# Fitting a minibinder to a bacterial MarR family regulator

The site on this bacterial transcriptional regulator poses a mixed chemical problem. Its helices expose leucine, valine and aromatic side chains among arginines and aspartates, so a binder must cover oily surface without leaving charges stranded. The structures and binding effects described here come from computation, not experiment.

Target sequence: MLSKWYTTAMKSTGKPNDPLGRFALSIFWINGLLLRNGDRLTRSIGQSSARWQVLGRVGYQPQTVAQIARDMGHARQSVQRVADVLAKEGLVVYRENLANRRSPLLELTPHGADILRTIYSLNEEWTRHMMTKLNPEQLDVVADALEEIAHIMEADEQQISQHETRKEERL

Starting 68-residue minibinder: MELSPFDQMLNSELWKEFQKILKEYYELLMSEGELEVSEDGLTKDEAFDEATRLIKAMKLEFFGVDTN

Co-folded model of the target and the binder:
Amino acid sequence: MLSKWYTTAMKSTGKPNDPLGRFALSIFWINGLLLRNGDRLTRSIGQSSARWQVLGRVGYQPQTVAQIARDMGHARQSVQRVADVLAKEGLVVYRENLANRRSPLLELTPHGADILRTIYSLNEEWTRHMMTKLNPEQLDVVADALEEIAHIMEADEQQISQHETRKEERL
Amino acid sequence: MELSPFDQMLNSELWKEFQKILKEYYELLMSEGELEVSEDGLTKDEAFDEATRLIKAMKLEFFGVDTN
Repeated sequence: MLSKWYTTAMKSTGKPNDPLGRFALSIFWINGLLLRNGDRLTRSIGQSSARWQVLGRVGYQPQTVAQIARDMGHARQSVQRVADVLAKEGLVVYRENLANRRSPLLELTPHGADILRTIYSLNEEWTRHMMTKLNPEQLDVVADALEEIAHIMEADEQQISQHETRKEERL
Repeated sequence: MELSPFDQMLNSELWKEFQKILKEYYELLMSEGELEVSEDGLTKDEAFDEATRLIKAMKLEFFGVDTN
């Protein structure tokens, strides 16, 4: 396995650049690093990146598990598990959703708000440390480019869906 | 027609392995401690390290980037 991998990797070293494929791999790598960092930052207070994402979304406004899952890009079932654990620990509560009684709203408790505040304090210290190593102007440029790419990809998805619908109607 | 490096990657065994490991990593991440290891016997840290190894291998093989 290892020698086969090494041999394959060496054979591919001269290939032309394909910036979109390299970009995709870099996004996966940074996303994983951010999630691992969130786990490290919050472990001492019994939290995690997964819990932080749910707490942060609910802290912005009460919302359903389905809404949180869509925004996080995770399966509904996985977000439901995290939400249930947070509720059992008294960090959130389920509240009646008058618009859809089958989809309760998740809301922070005072204890949940205190935990989220502590998480933000831990993150501020880490951010301050990272900014001694990163260039803020360069980071802004990268963030702007990522947002532009995301908008282009969203627009392309809409065009593909409309084109495929028109083809099916002609059959 | 000839596949682009991106499409060659998507059809590769490295990509199939990466997708499997990435799924296992996310399951461990979201499990809230109910899973100590994946179906392949990996801890969360081991799955992260394997996913990172596979990313670096694909960057080198398909795009010529060495990220030592």

Each round mutates the parent, meaning the best design so far. Mutations always refer to the binder.

## Round 1: M30S, M58V, F62R

Problem: How do M30S, M58V and F62R affect predicted recognition of the target?

Solution: Recognition suffers badly, and no reliable complex emerges. Binder M30 fills a largely hydrophobic pocket including target M72, V79 and V82, while M58 meets target L25 and F62 grazes target K15. Serine probably leaves the pocket underfilled, but the three effects cannot be separated.

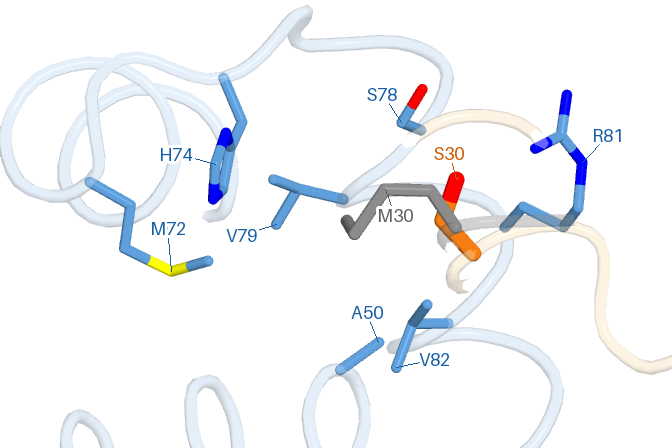
M30S near target M72, V79 and V82, with the old side chain gray, the new one orange and target residues blue. Throughout, dashed lines are the polar contacts of just the one model drawn; a bond that most other predictions lack is treated as absent in the text.

## Round 2: S4R, F48H

Problem: Would you expect S4R and F48H to loosen the binder's hold?

Solution: No, the modelled hold tightens, and both carry forward. Loop residue 4 goes from grazing target D18 to forming a salt bridge with it. In helix 3, histidine gives up phenylalanine's contact with target L33 but hydrogen-bonds to target R36 and the G32 backbone.

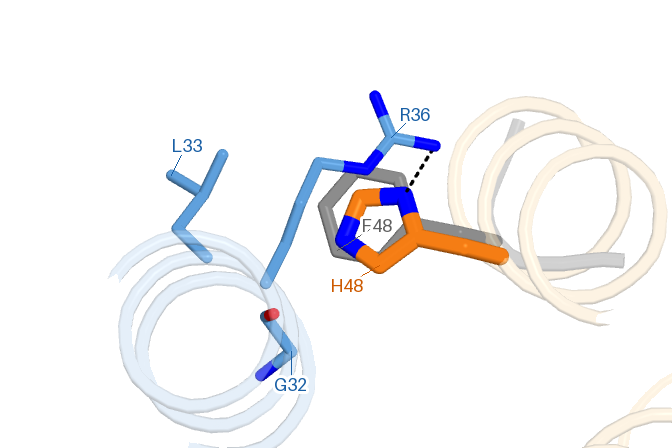
F48H beside target G32, L33 and R36.

## Round 3: I55Y, M58L

Problem: Is predicted binding diminished in the I55Y, M58L variant?

Solution: Yes, greatly, with no trustworthy pose. In the parent's helix 3, I55 nestles against target L25, F28 and W29, and M58 also touches L25. Tyrosine may be too bulky, or branched leucine may fit worse than flexible methionine.

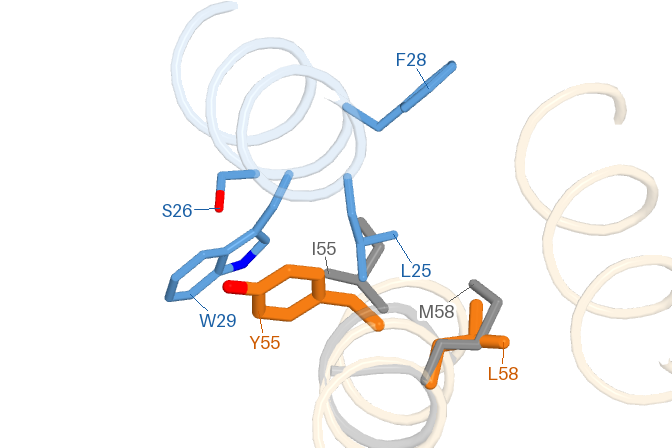
I55Y and M58L near target L25, F28 and W29.

## Round 4: T52Y, M58V, F63N

Problem: Any predicted binding benefit from T52Y, M58V and F63N?

Solution: None; they are a severe liability, leaving the pose uncertain. Binder T52 touches target W29, M58 touches L25, and F63 covers D18, G21, R22 and L25. Reshaping three helix 3 contacts together plausibly disrupts the fit.

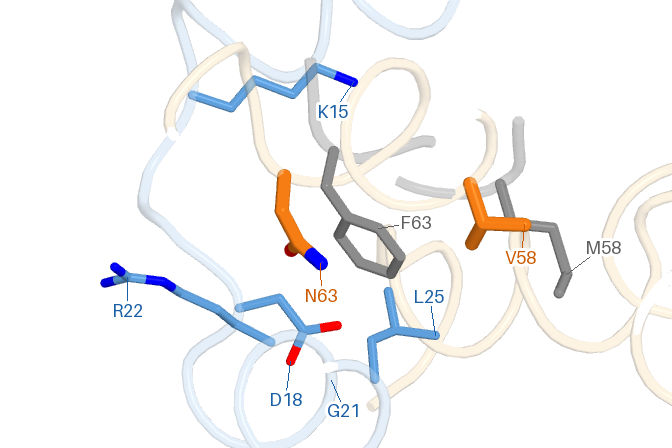
F63N and M58V near target G21, R22 and L25.

## Round 5: V65Q

Problem: Up, down or flat: where does V65Q send predicted binding?

Solution: Flat, so the parent stays. Valine and glutamine both rest against target R22, suggesting that this loop position tolerates a polar side chain.

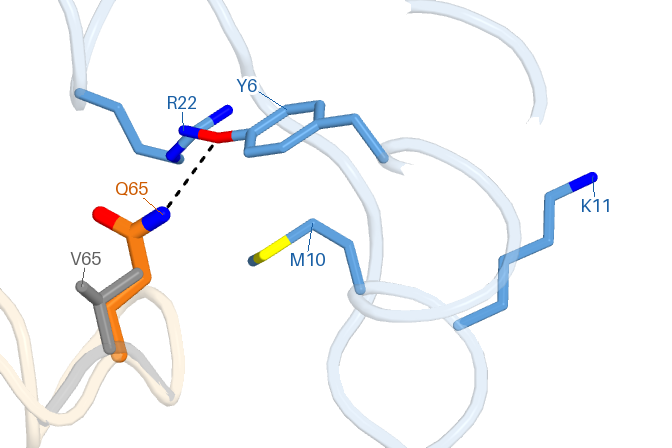
V65Q beside target R22.

## Round 6: E32L, K44M

Problem: Relative to the parent, is the E32L, K44M variant a tighter or looser binder?

Solution: Looser, the prediction says. In the binder's loop, leucine keeps only target V82, losing glutamate's V85 contact and R51 salt bridge. In helix 3, methionine merely brushes target D39, lysine's salt-bridge partner. Both charges lose polar partners, which probably explains the decline.

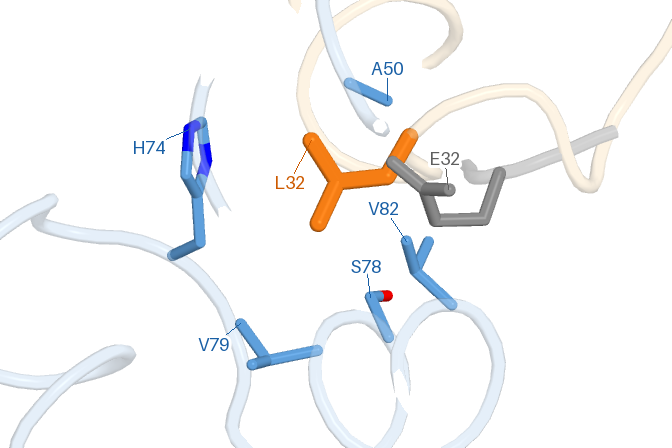
E32L near target V79 and V82, with the old binder overlaid on the new pose.

## Round 7: R4S

Problem: What does R4S do to predicted recognition?

Solution: Recognition looks essentially the same, although the salt bridge to target D18 disappears. This points to F48H as the source of round 2's gain. The parent keeps R4.

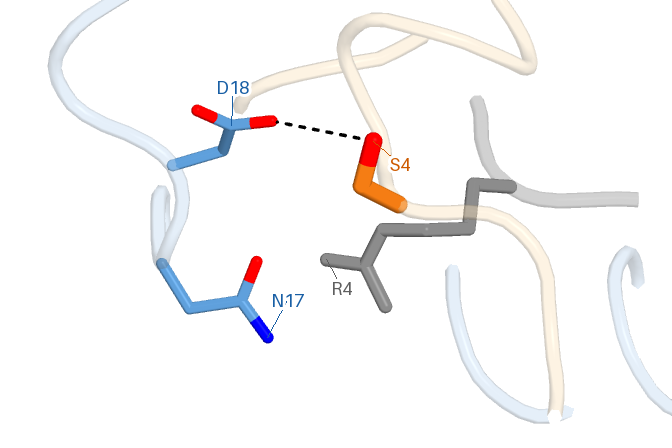
R4S beside target N17 and D18.

## Round 8: L29P, E34L, E61M

Problem: Should L29P, E34L and E61M loosen the modelled hold?

Solution: Yes, sharply, and no dependable pose remains. Binder L29 touches target L35, E34 grazes R81, and E61 makes a backbone hydrogen bond with K15. Proline could distort helix 2, though it is not tested alone.

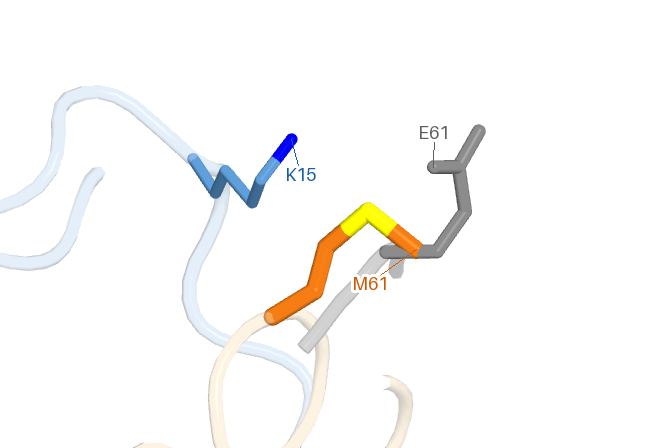
E61M near target K15, with the variant overlaid on the parent's pose.

## Round 9: Y25M

Problem: Does Y25M diminish predicted binding?

Solution: Yes, it does. The helix 2 tyrosine only skims target G32, L35 and R36, and methionine makes no lasting contact. Such light contacts hardly explain the loss; the ring may help support the binder's shape.

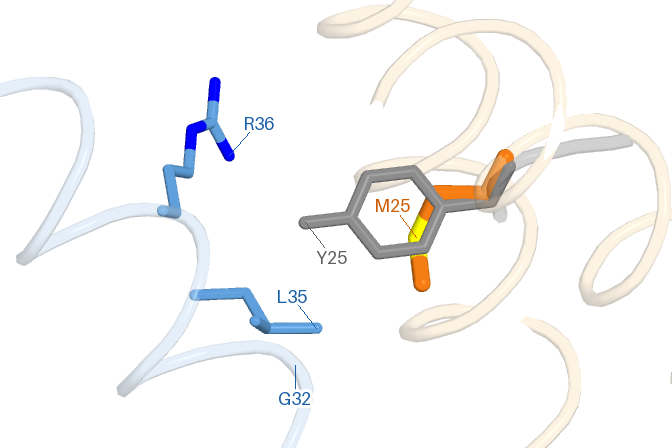
Y25M near target G32, L35 and R36.

## Round 10: F63M

Problem: Is any binding benefit expected from F63M?

Solution: None; it is a predicted liability. Methionine retains target G21 and L25 but loses D18, R22 and a backbone hydrogen bond with K11. A flat ring seems to cover this patch better than a flexible chain.

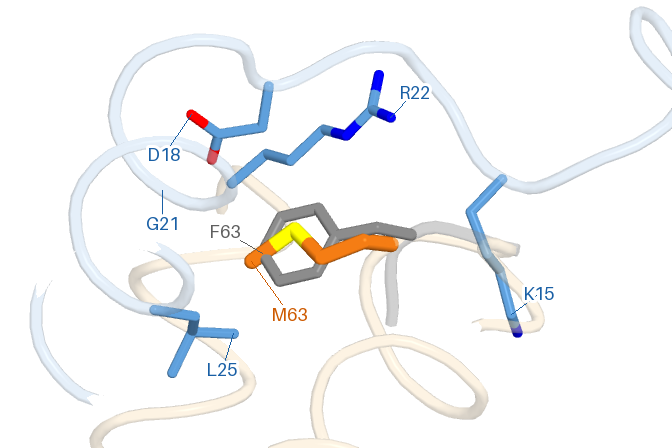
F63M near target D18, G21, R22 and L25.

## Round 11: S31H, K56R, F63L

Problem: Do S31H, K56R and F63L move predicted binding up, down or nowhere?

Solution: Far down, with no credible complex. In the parent, S31 grazes target R81 and K56 lies against target W29. Losing the ring at 63 echoes round 10, but the other mutations may contribute.

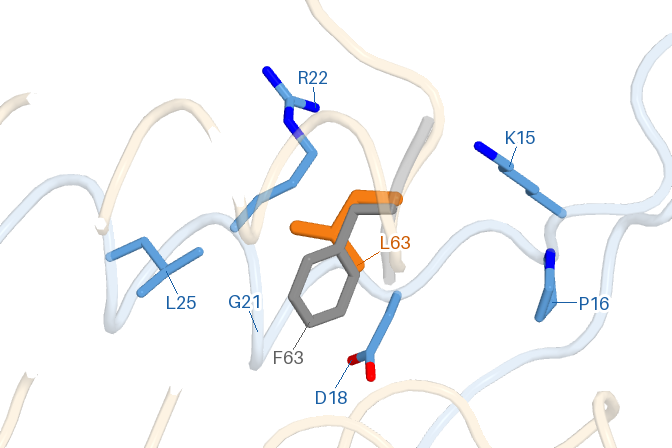
F63L near target G21, R22 and L25.

## Round 12: F6L, L29F

Problem: Is the F6L, L29F variant predicted to bind more tightly or more loosely than the parent?

Solution: More tightly, and it becomes the parent. In helix 2, F29 keeps target L35 and adds S49 and A50. In helix 1, L6 keeps the backbone hydrogen bond with target D18 but loses L20 and G21, and binder R4's salt bridge lapses. The larger ring at 29 plausibly outweighs these losses, though neither mutation is isolated.

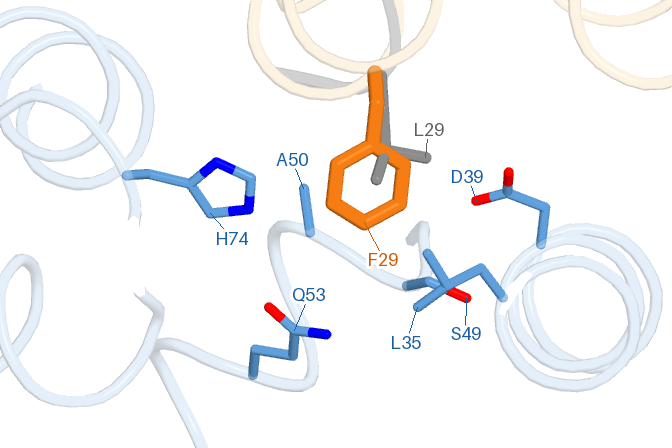
L29F beside target L35, S49 and A50.

## Round 13: K59L

Problem: What effect does K59L have on modelled recognition?

Solution: Recognition improves, and L59 is kept. The helix 3 lysine touches target L25 and hydrogen-bonds to S26, but sits near positively charged R22. Leucine gives up that bond and settles against R22, L25 and W29. Trading repulsion for hydrophobic contact probably accounts for the gain.

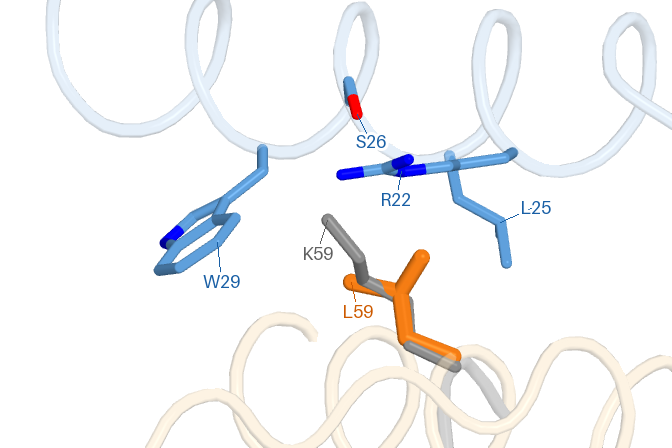
K59L among target R22, L25, S26 and W29.

## Round 14: Y26F, F29V

Problem: Would you expect Y26F and F29V to weaken the binder's grip?

Solution: Yes, the predicted grip loosens greatly. F26 still meets target L35 and H74 but lacks the hydroxyl that bonds to N31. V29 only brushes target A50, whereas phenylalanine also reaches L35, S49 and Q53. Either loss could matter.

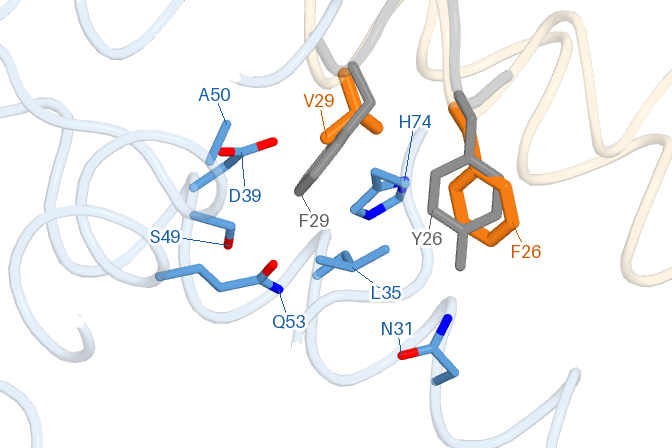
Y26F and F29V near target N31, L35 and A50.

## Round 15: K44Q, E61K, F63Y

Problem: Is computed binding diminished by K44Q, E61K and F63Y?

Solution: No, it is enhanced, and all three carry forward. Q44 replaces the salt bridge to target D39 with a hydrogen bond, while K61 loses the link to target K15. Y63 leaves target D18 but still covers G21, R22 and L25, adding a hydrogen bond to the G21 backbone. That bond may help, though credit belongs to the set.

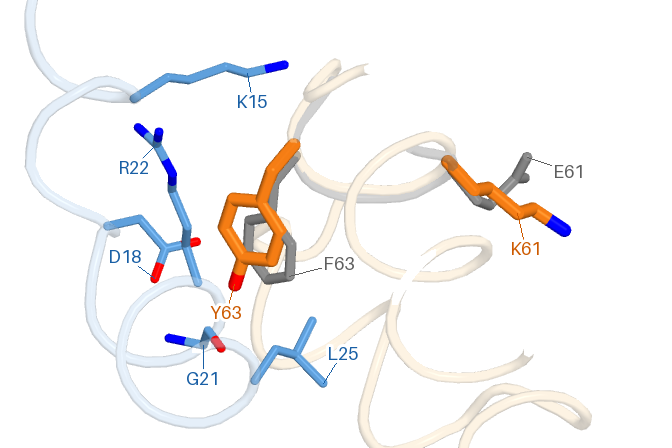
F63Y and E61K near target K15, G21, R22 and L25.

## Round 16: P5S, E34L, M58K

Problem: Any predicted benefit from P5S, E34L and M58K?

Solution: None; they do serious harm, and no convincing pose results. In the parent, P5 touches target D18, E34 forms a salt bridge with R81, and M58 meets L25. Removing a charge pair and placing lysine against leucine are both plausible causes.

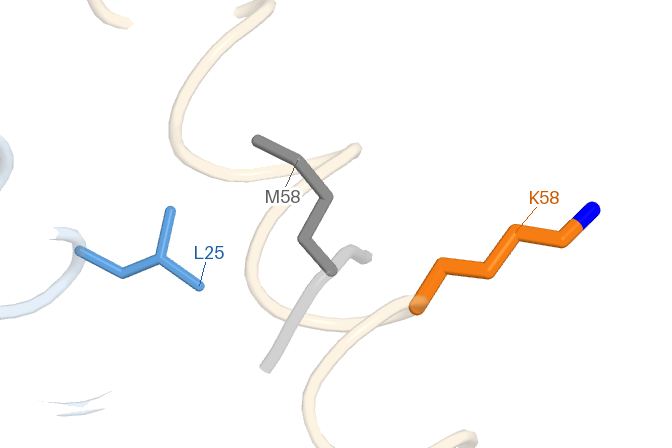
M58K near target L25, with the variant overlaid on the parent's pose.

## Round 17: F18Y, E34D, H48R

Problem: Up, down or flat: how do F18Y, E34D and H48R affect predicted binding?

Solution: Down. Y18 keeps target F28 and D34 keeps the R81 salt bridge. R48 still touches target G32 and R36 but loses histidine's hydrogen bond and brings positive charge beside R36, making it the likeliest, though unisolated, cause.

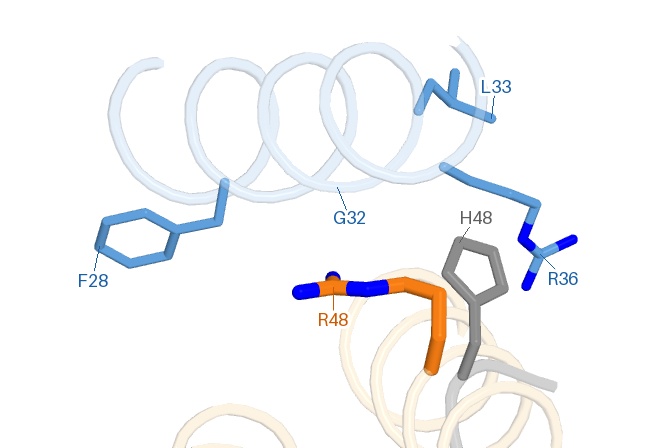
H48R beside target G32 and R36.

## The resulting design

The round 15 variant is best overall, carrying S4R, F6L, L29F, K44Q, F48H, K59L, E61K and F63Y. It is predicted to bind far better than the start, with a confidently modelled interface.

Final sequence: MELRPLDQMLNSELWKEFQKILKEYYELFMSEGELEVSEDGLTQDEAHDEATRLIKAMLLKFYGVDTN

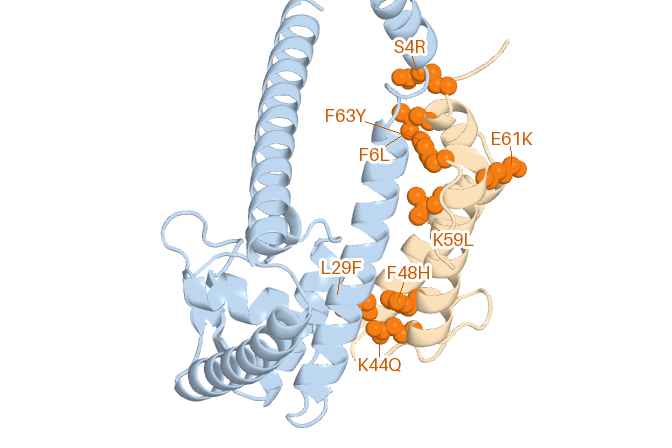
The final complex, with the target pale blue, the binder pale orange and mutated side chains as orange spheres.

## What this target wants

The predictions favor hydrophobic side chains against target L25, F28 and W29, supplied by binder I55, M58 and L59, with an aromatic ring at 63. Across the interface, they favor Y25, Y26 and F29 in helix 2, and M30 in the pocket by target V79 and V82.

Around these patches, they favor polar partners: histidine at 48 for target R36, glutamate at 32 for R51, an acid at 34 for R81, and glutamine or lysine at 44 for D39. Positions 4 and 65 appear tolerant.

Avoid positive charge at 59 and probably 48, both beside target arginines, and avoid losing the rings at 25 and 63. Shrinking 29 or 30 and replacing I55 or M58 also look risky, although that evidence comes only from combined mutations.